Side-chain requirements for a nanobody against a deazaflavin-dependent oxidoreductase

A binder at this site has to cover exposed hydrocarbon while accommodating the charged groups around it, which are costly to strip of water. The target is a nitroreductase family deazaflavin-dependent oxidoreductase from an Anaerolineales bacterium, and the site is a largely helical surface where leucines and other nonpolar residues lie among several carboxylates. All structures and outcomes here are computed, with each mutation's effect judged from a predicted complex rather than measured.

Target sequence: MEQQLDEGLKQDRTIDITTIGRTTGAKRRIEIWFFNIDGRIYITGSPGTRGWYANMLANPKITFHLKCTVRGDIPGRAYPVTDTKERQRVLLAIFDELDGDRDLDMWITRSPLVEVDPCMDKVEIC

Starting nanobody: DVQLQASGGGSVQAGGSLRLSCVASQNLSSAYALGWYRQVPGSQRERVALILRDFTSYAGSVEGRFTISRDNAKNSIYLQMNNLKPEDSAVYYCRAKGKKTYWGQGTQVTVSS

Numbering runs sequentially along each chain, not by an antibody scheme. Initially, the binder's CDR2 lies against target L92 and its neighbors, while binder Y37, R95 and K97 converge on target D96. All mutations are in the binder, and each design is compared with the template, the best design up to that point.

For the K97R variant, predicted affinity holds steady. In CDR3, the lysine rests against target D96 and hydrogen-bonds to the backbone of target F95, D96 and L98. Arginine bonds to the backbone of L98 and G100 instead, but approaches the like charge of target R102. Either long cation apparently serves, and the template keeps lysine.

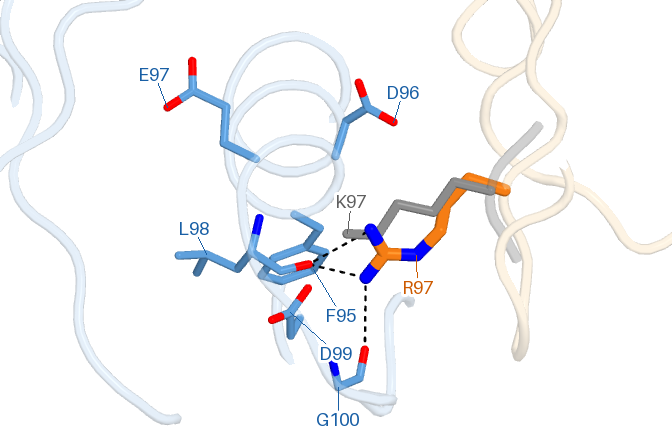
K97R near target F95 to G100, with the old side chain in gray, the new one in orange and target residues in blue. Throughout, dashed lines are the polar contacts of just the one model drawn; the description keeps to bonds found in a majority of the models.

Predicted affinity following R53K, in CDR2, turns out higher. Arginine touches target L92 and pairs with D105, whereas lysine pairs with target D101 and lies against L104. The pose shifts, bringing binder R47, L50 and L52 against target A93, L92 and L104, respectively, while binder Y32 leaves target F95 and L104. The gain may come from this reseating as a whole. R53K enters the template.

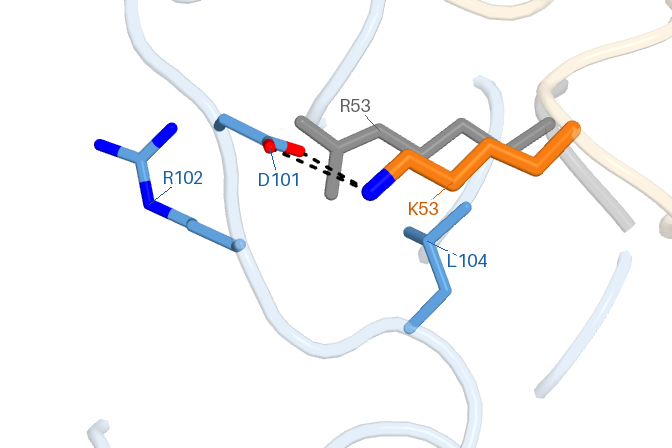
R53K near target D101, R102 and L104, with the old binder laid onto the new pose.

Per the model, binding after S30D moves sharply downward. The CDR1 serine has no steady target contact, and the aspartate variant cannot be placed with confidence. Contacts do not explain the loss, although added negative charge may be unwelcome near an acidic surface.

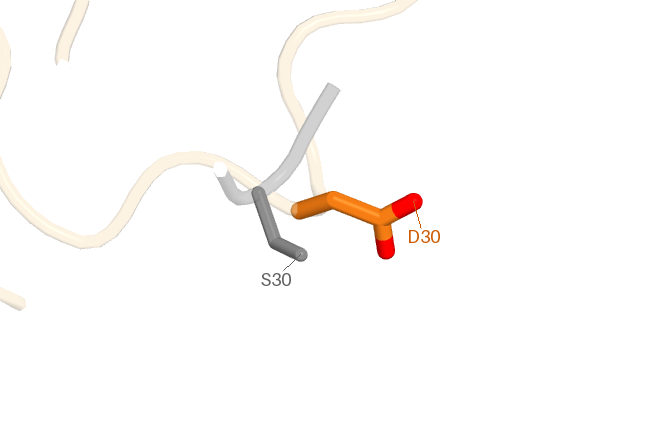
S30D, with no target residue near enough to be drawn.

For the L50K variant, computed affinity declines steeply. This CDR2 leucine sits against target L92 and D96, and lysine yields no reliable complex. Even beside a carboxylate, the position seems to need a nonpolar group, perhaps because a charge there would be partly buried.

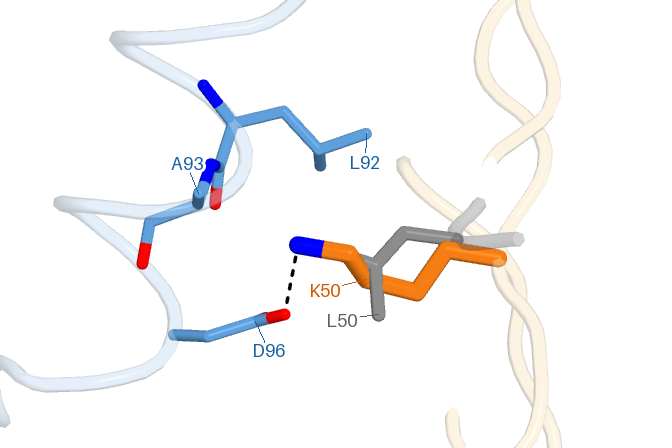
L50K beside target L92, A93 and D96.

Modelled affinity following K97N turns out far lower. The template's lysine hydrogen-bonds to the backbone of target D96, while asparagine leaves the binding geometry uncertain. The short, neutral amide probably lacks the reach and charge that lysine and arginine share.

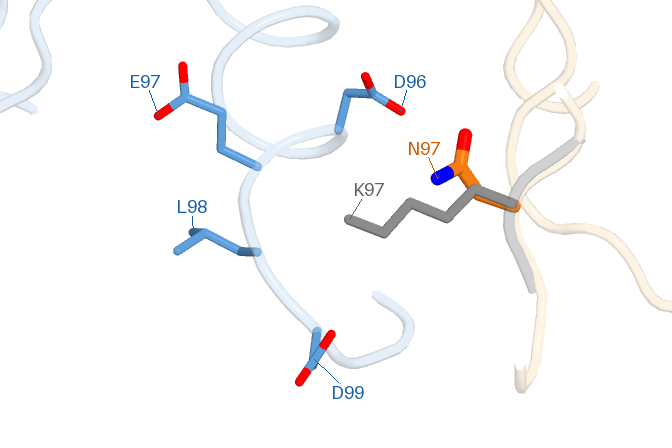
K97N near target D96 to D99, with the variant laid onto the earlier design's pose.

Per the model, binding after S57Y moves upward. Serine at this CDR2 position touches target R89 and L92, and tyrosine extends the contact to A93. Binder R47 also settles against target D96, though binder L50 loses L92. The ring plausibly covers more of the helix than serine can, and S57Y is carried forward.

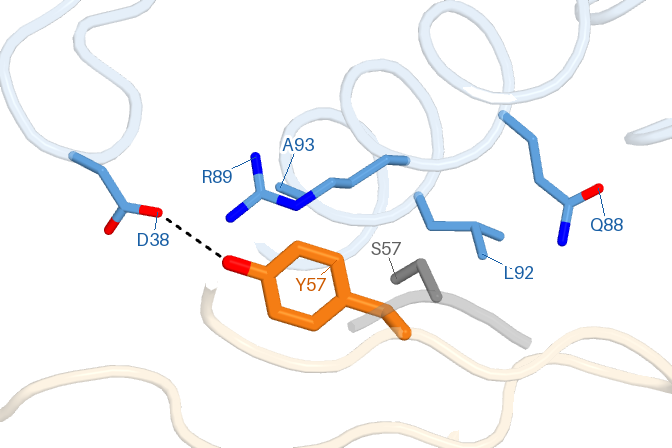
S57Y among target D38, Q88, R89, L92 and A93.

For the L52R variant, predicted affinity improves. The CDR2 leucine touches target L92, and arginine keeps that contact while reaching L104. Binder L50 regains target L92, binder K53 pairs with target D105 and binder Y57 meets target I37, although binder Y32 loses target G100 and binder R47 loses target A93. Arginine's long stem probably preserves nonpolar contact while its charge suits the acidic surroundings. L52R joins the template.

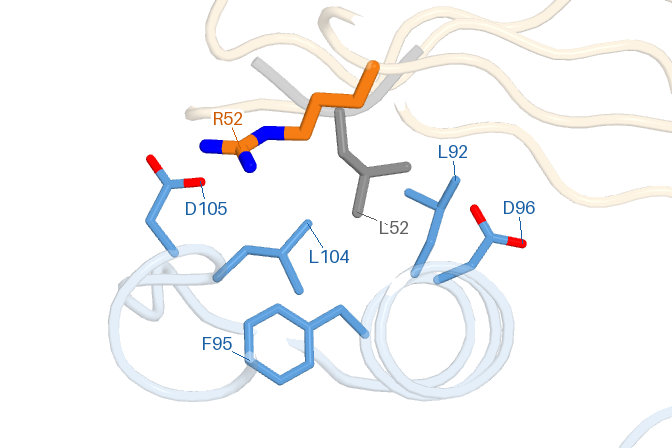
L52R near target L92, F95, D96, L104 and D105.

Computed affinity following A33V/L50R turns out much lower. In the template, binder A33 in CDR1 only grazes target L92, while binder L50 lies against target L92 and D96. The double mutant has no dependable placement. The mutations are not separated, but the result resembles L50K and fits a poor tolerance for positive charge at position 50.

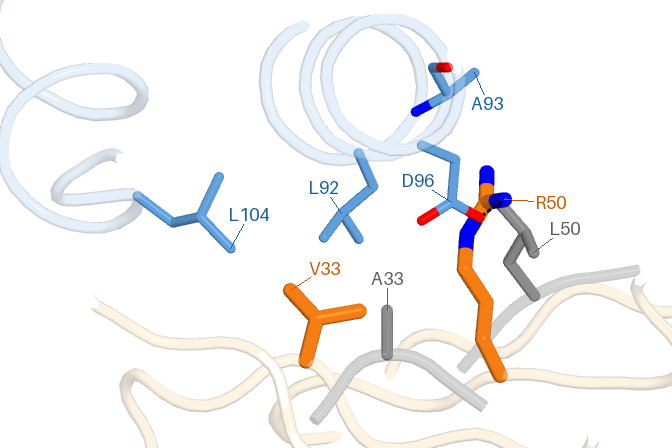
A33V/L50R near target L92, A93, D96 and L104.

Per the model, binding after the reversion Y57S moves downward. Tyrosine spans target I37, R89 and A93, whereas serine holds only R89, adding a hydrogen bond to its backbone. Binder R47 trades salt bridges with target D96 and E97 for one with D38. New contacts from binder Y37 and K97 evidently do not compensate, and tyrosine stays.

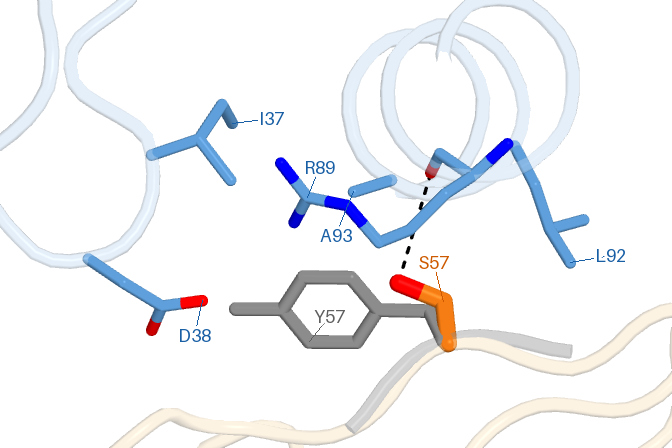
Y57S near target I37, D38, R89, L92 and A93.

For the I51G/Y57R variant, modelled affinity declines markedly. Glycine loses the isoleucine's faint contact with target L92. Arginine replaces the ring's contacts with a salt bridge to target D38, but sits near the positive R89. The pose shifts, separating binder L50 from target D96 and binder F55 from target I108. Charge repulsion, a more flexible CDR2 or both could be responsible.

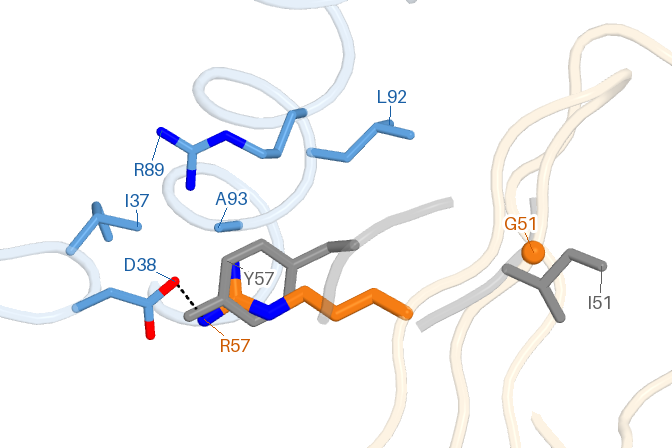
I51G/Y57R near target I37, D38, R89, L92 and A93.

Predicted affinity following F55N turns out far lower. The CDR2 phenylalanine nestles against target Q88, L104 and I108, while asparagine offers a hydrogen bond to D105. The binder shifts, so that its Y32 meets target G100 and D101 and its L50 leaves target L92 and D96. The ring appears to be a nonpolar anchor that an amide cannot replace.

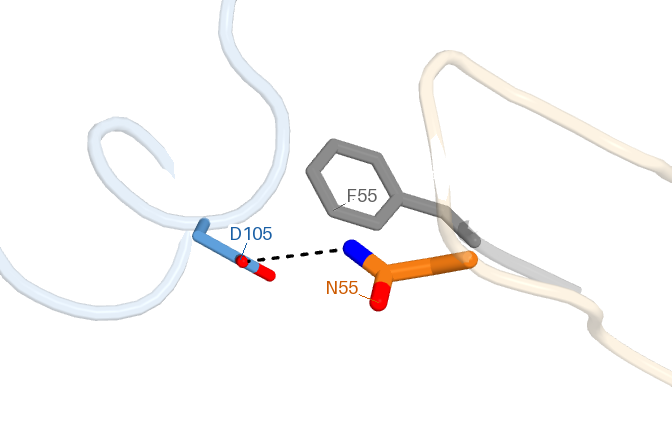
F55N beside target D105, with the old binder laid onto the new pose.

Per the model, binding after Y57N moves downward. Asparagine hydrogen-bonds to the backbone of target R89 and touches R89 and L92, but gives up I37 and A93. As with serine, binder R47 turns from target D96 and E97 to D38. Both small polar residues thus suggest that broad coverage matters more here than a backbone hydrogen bond.

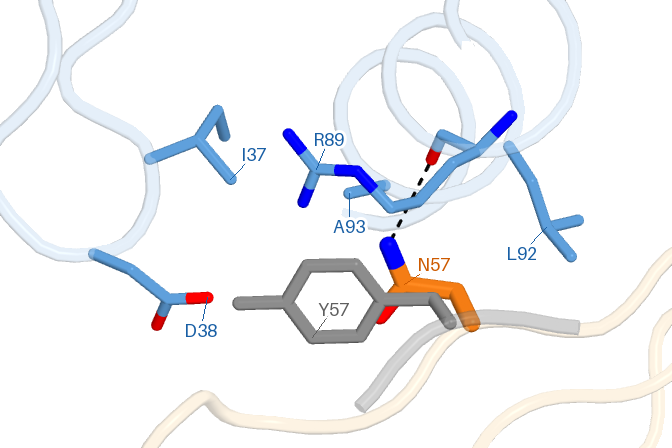
Y57N near target I37, D38, R89, L92 and A93.

For the A33I/T56L variant, computed affinity improves. Where alanine only brushes target L92, isoleucine fits against L92, F95 and D96. In CDR2, leucine at 56 stays as marginal to target R89 and L92 as threonine. Binder R47 gains contact with target A93 and E97, and binder L50 with A93. Better filling at position 33 is the likelier cause, though neither mutation is tested alone. Both enter the template.

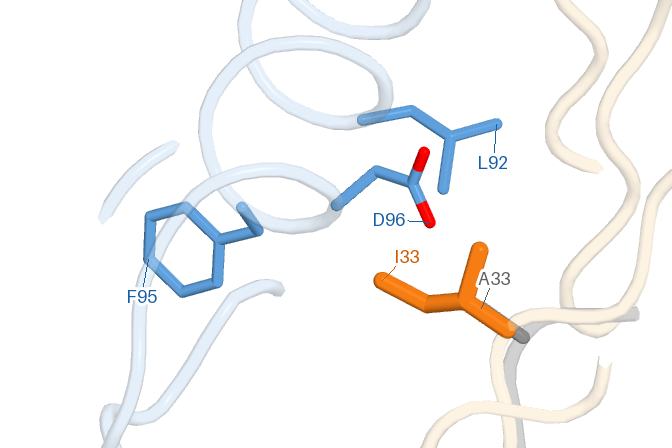
A33I against target L92, F95 and D96.

Modelled affinity following L56T/K97F turns out lower. Position 56 remains peripheral with either residue. Phenylalanine loses the lysine's contact with target D96 and its hydrogen bond to the L98 backbone, merely skimming F95, D96, D99 and G100. Binder I33 also loses target D96. These changes point toward position 97.

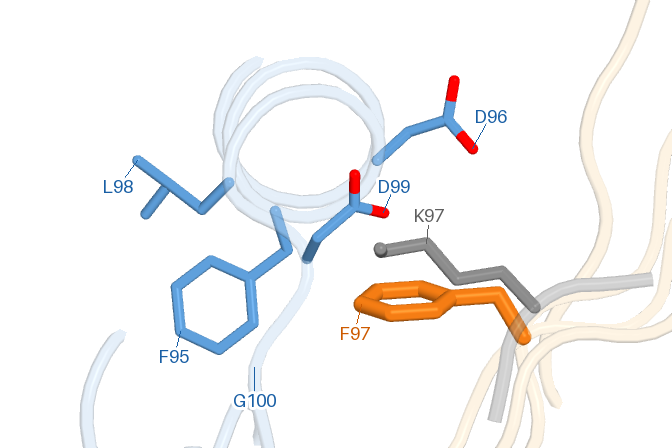
K97F, from L56T/K97F, near target F95, D96, L98, D99 and G100.

Per the model, binding after K97F alone moves steeply downward. The ring makes only glancing contact with target F95 and D96, and binder I33 again loses D96. A side chain with neither charge nor a hydrogen-bond donor seems ill suited to this acidic turn. The contacts do not explain why the loss is greater with leucine at 56 than with threonine.

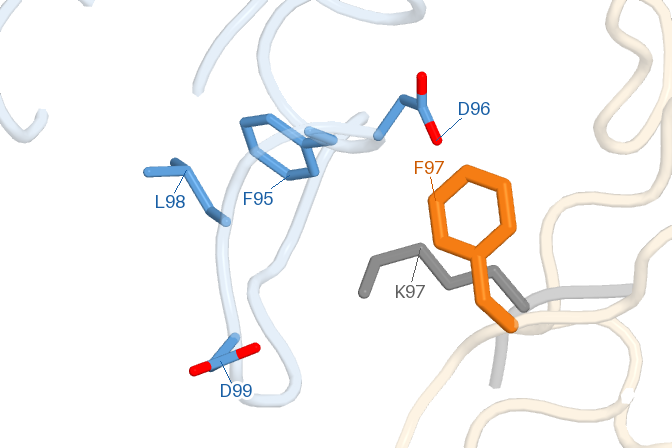
K97F alone, near target F95, D96, L98 and D99.

For the Y58K/K97F variant, predicted affinity declines sharply. At position 58 in CDR2, tyrosine just reaches target R89, and lysine lightly touches D38 and R89. Phenylalanine again forfeits the hydrogen bond to target L98. Binder Y57 gains a hydrogen bond to target D38, but binder I33 and L50 lose target D96 and A93, respectively. K97F alone produces a similarly large loss, so Y58K offers no evident rescue.

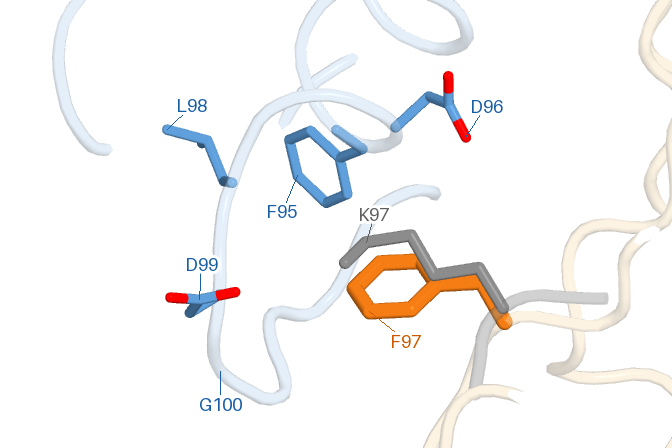
K97F, from Y58K/K97F, near target F95, D96, L98, D99 and G100.

The best design overall carries A33I/L52R/R53K/T56L/S57Y. It is predicted to bind far better than the starting nanobody, with a confidently modelled interface.

Final sequence: DVQLQASGGGSVQAGGSLRLSCVASQNLSSAYILGWYRQVPGSQRERVALIRKDFLYYAGSVEGRFTISRDNAKNSIYLQMNNLKPEDSAVYYCRAKGKKTYWGQGTQVTVSS

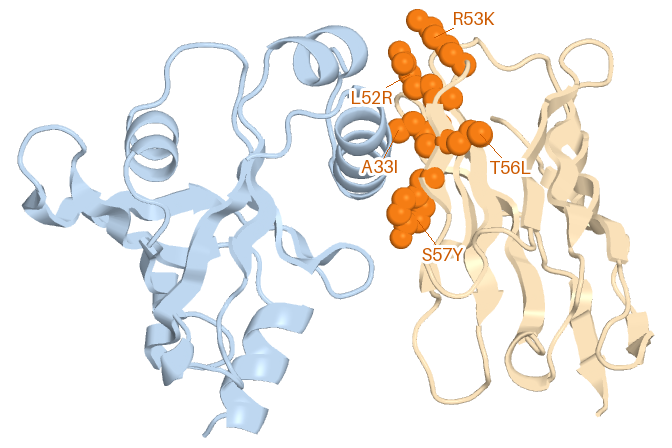
The whole final complex, with the target in pale blue, the binder in pale orange and side chains that differ from the start as orange spheres.

The predictions favor a nonpolar center bordered by long cations. In the center, binder I33 and L50 cover target L92 and D96, and aromatic rings lie alongside: binder F55 against target Q88 and I108, and binder Y57 across target I37, R89 and A93. At the border, binder R52 and K53 pair with target D105, and lysine at 97 (or, on the starting design, arginine) donates hydrogen bonds to the target backbone around L98. Binder Y37, R47 and R95 also engage target D96, though they remain untested by mutation.

The predictions disfavor positive charge at binder position 50, small polar residues at 55 or 57, asparagine or phenylalanine at 97, and aspartate at 30. In these models, a new hydrogen bond does not repay the loss of a well-seated ring.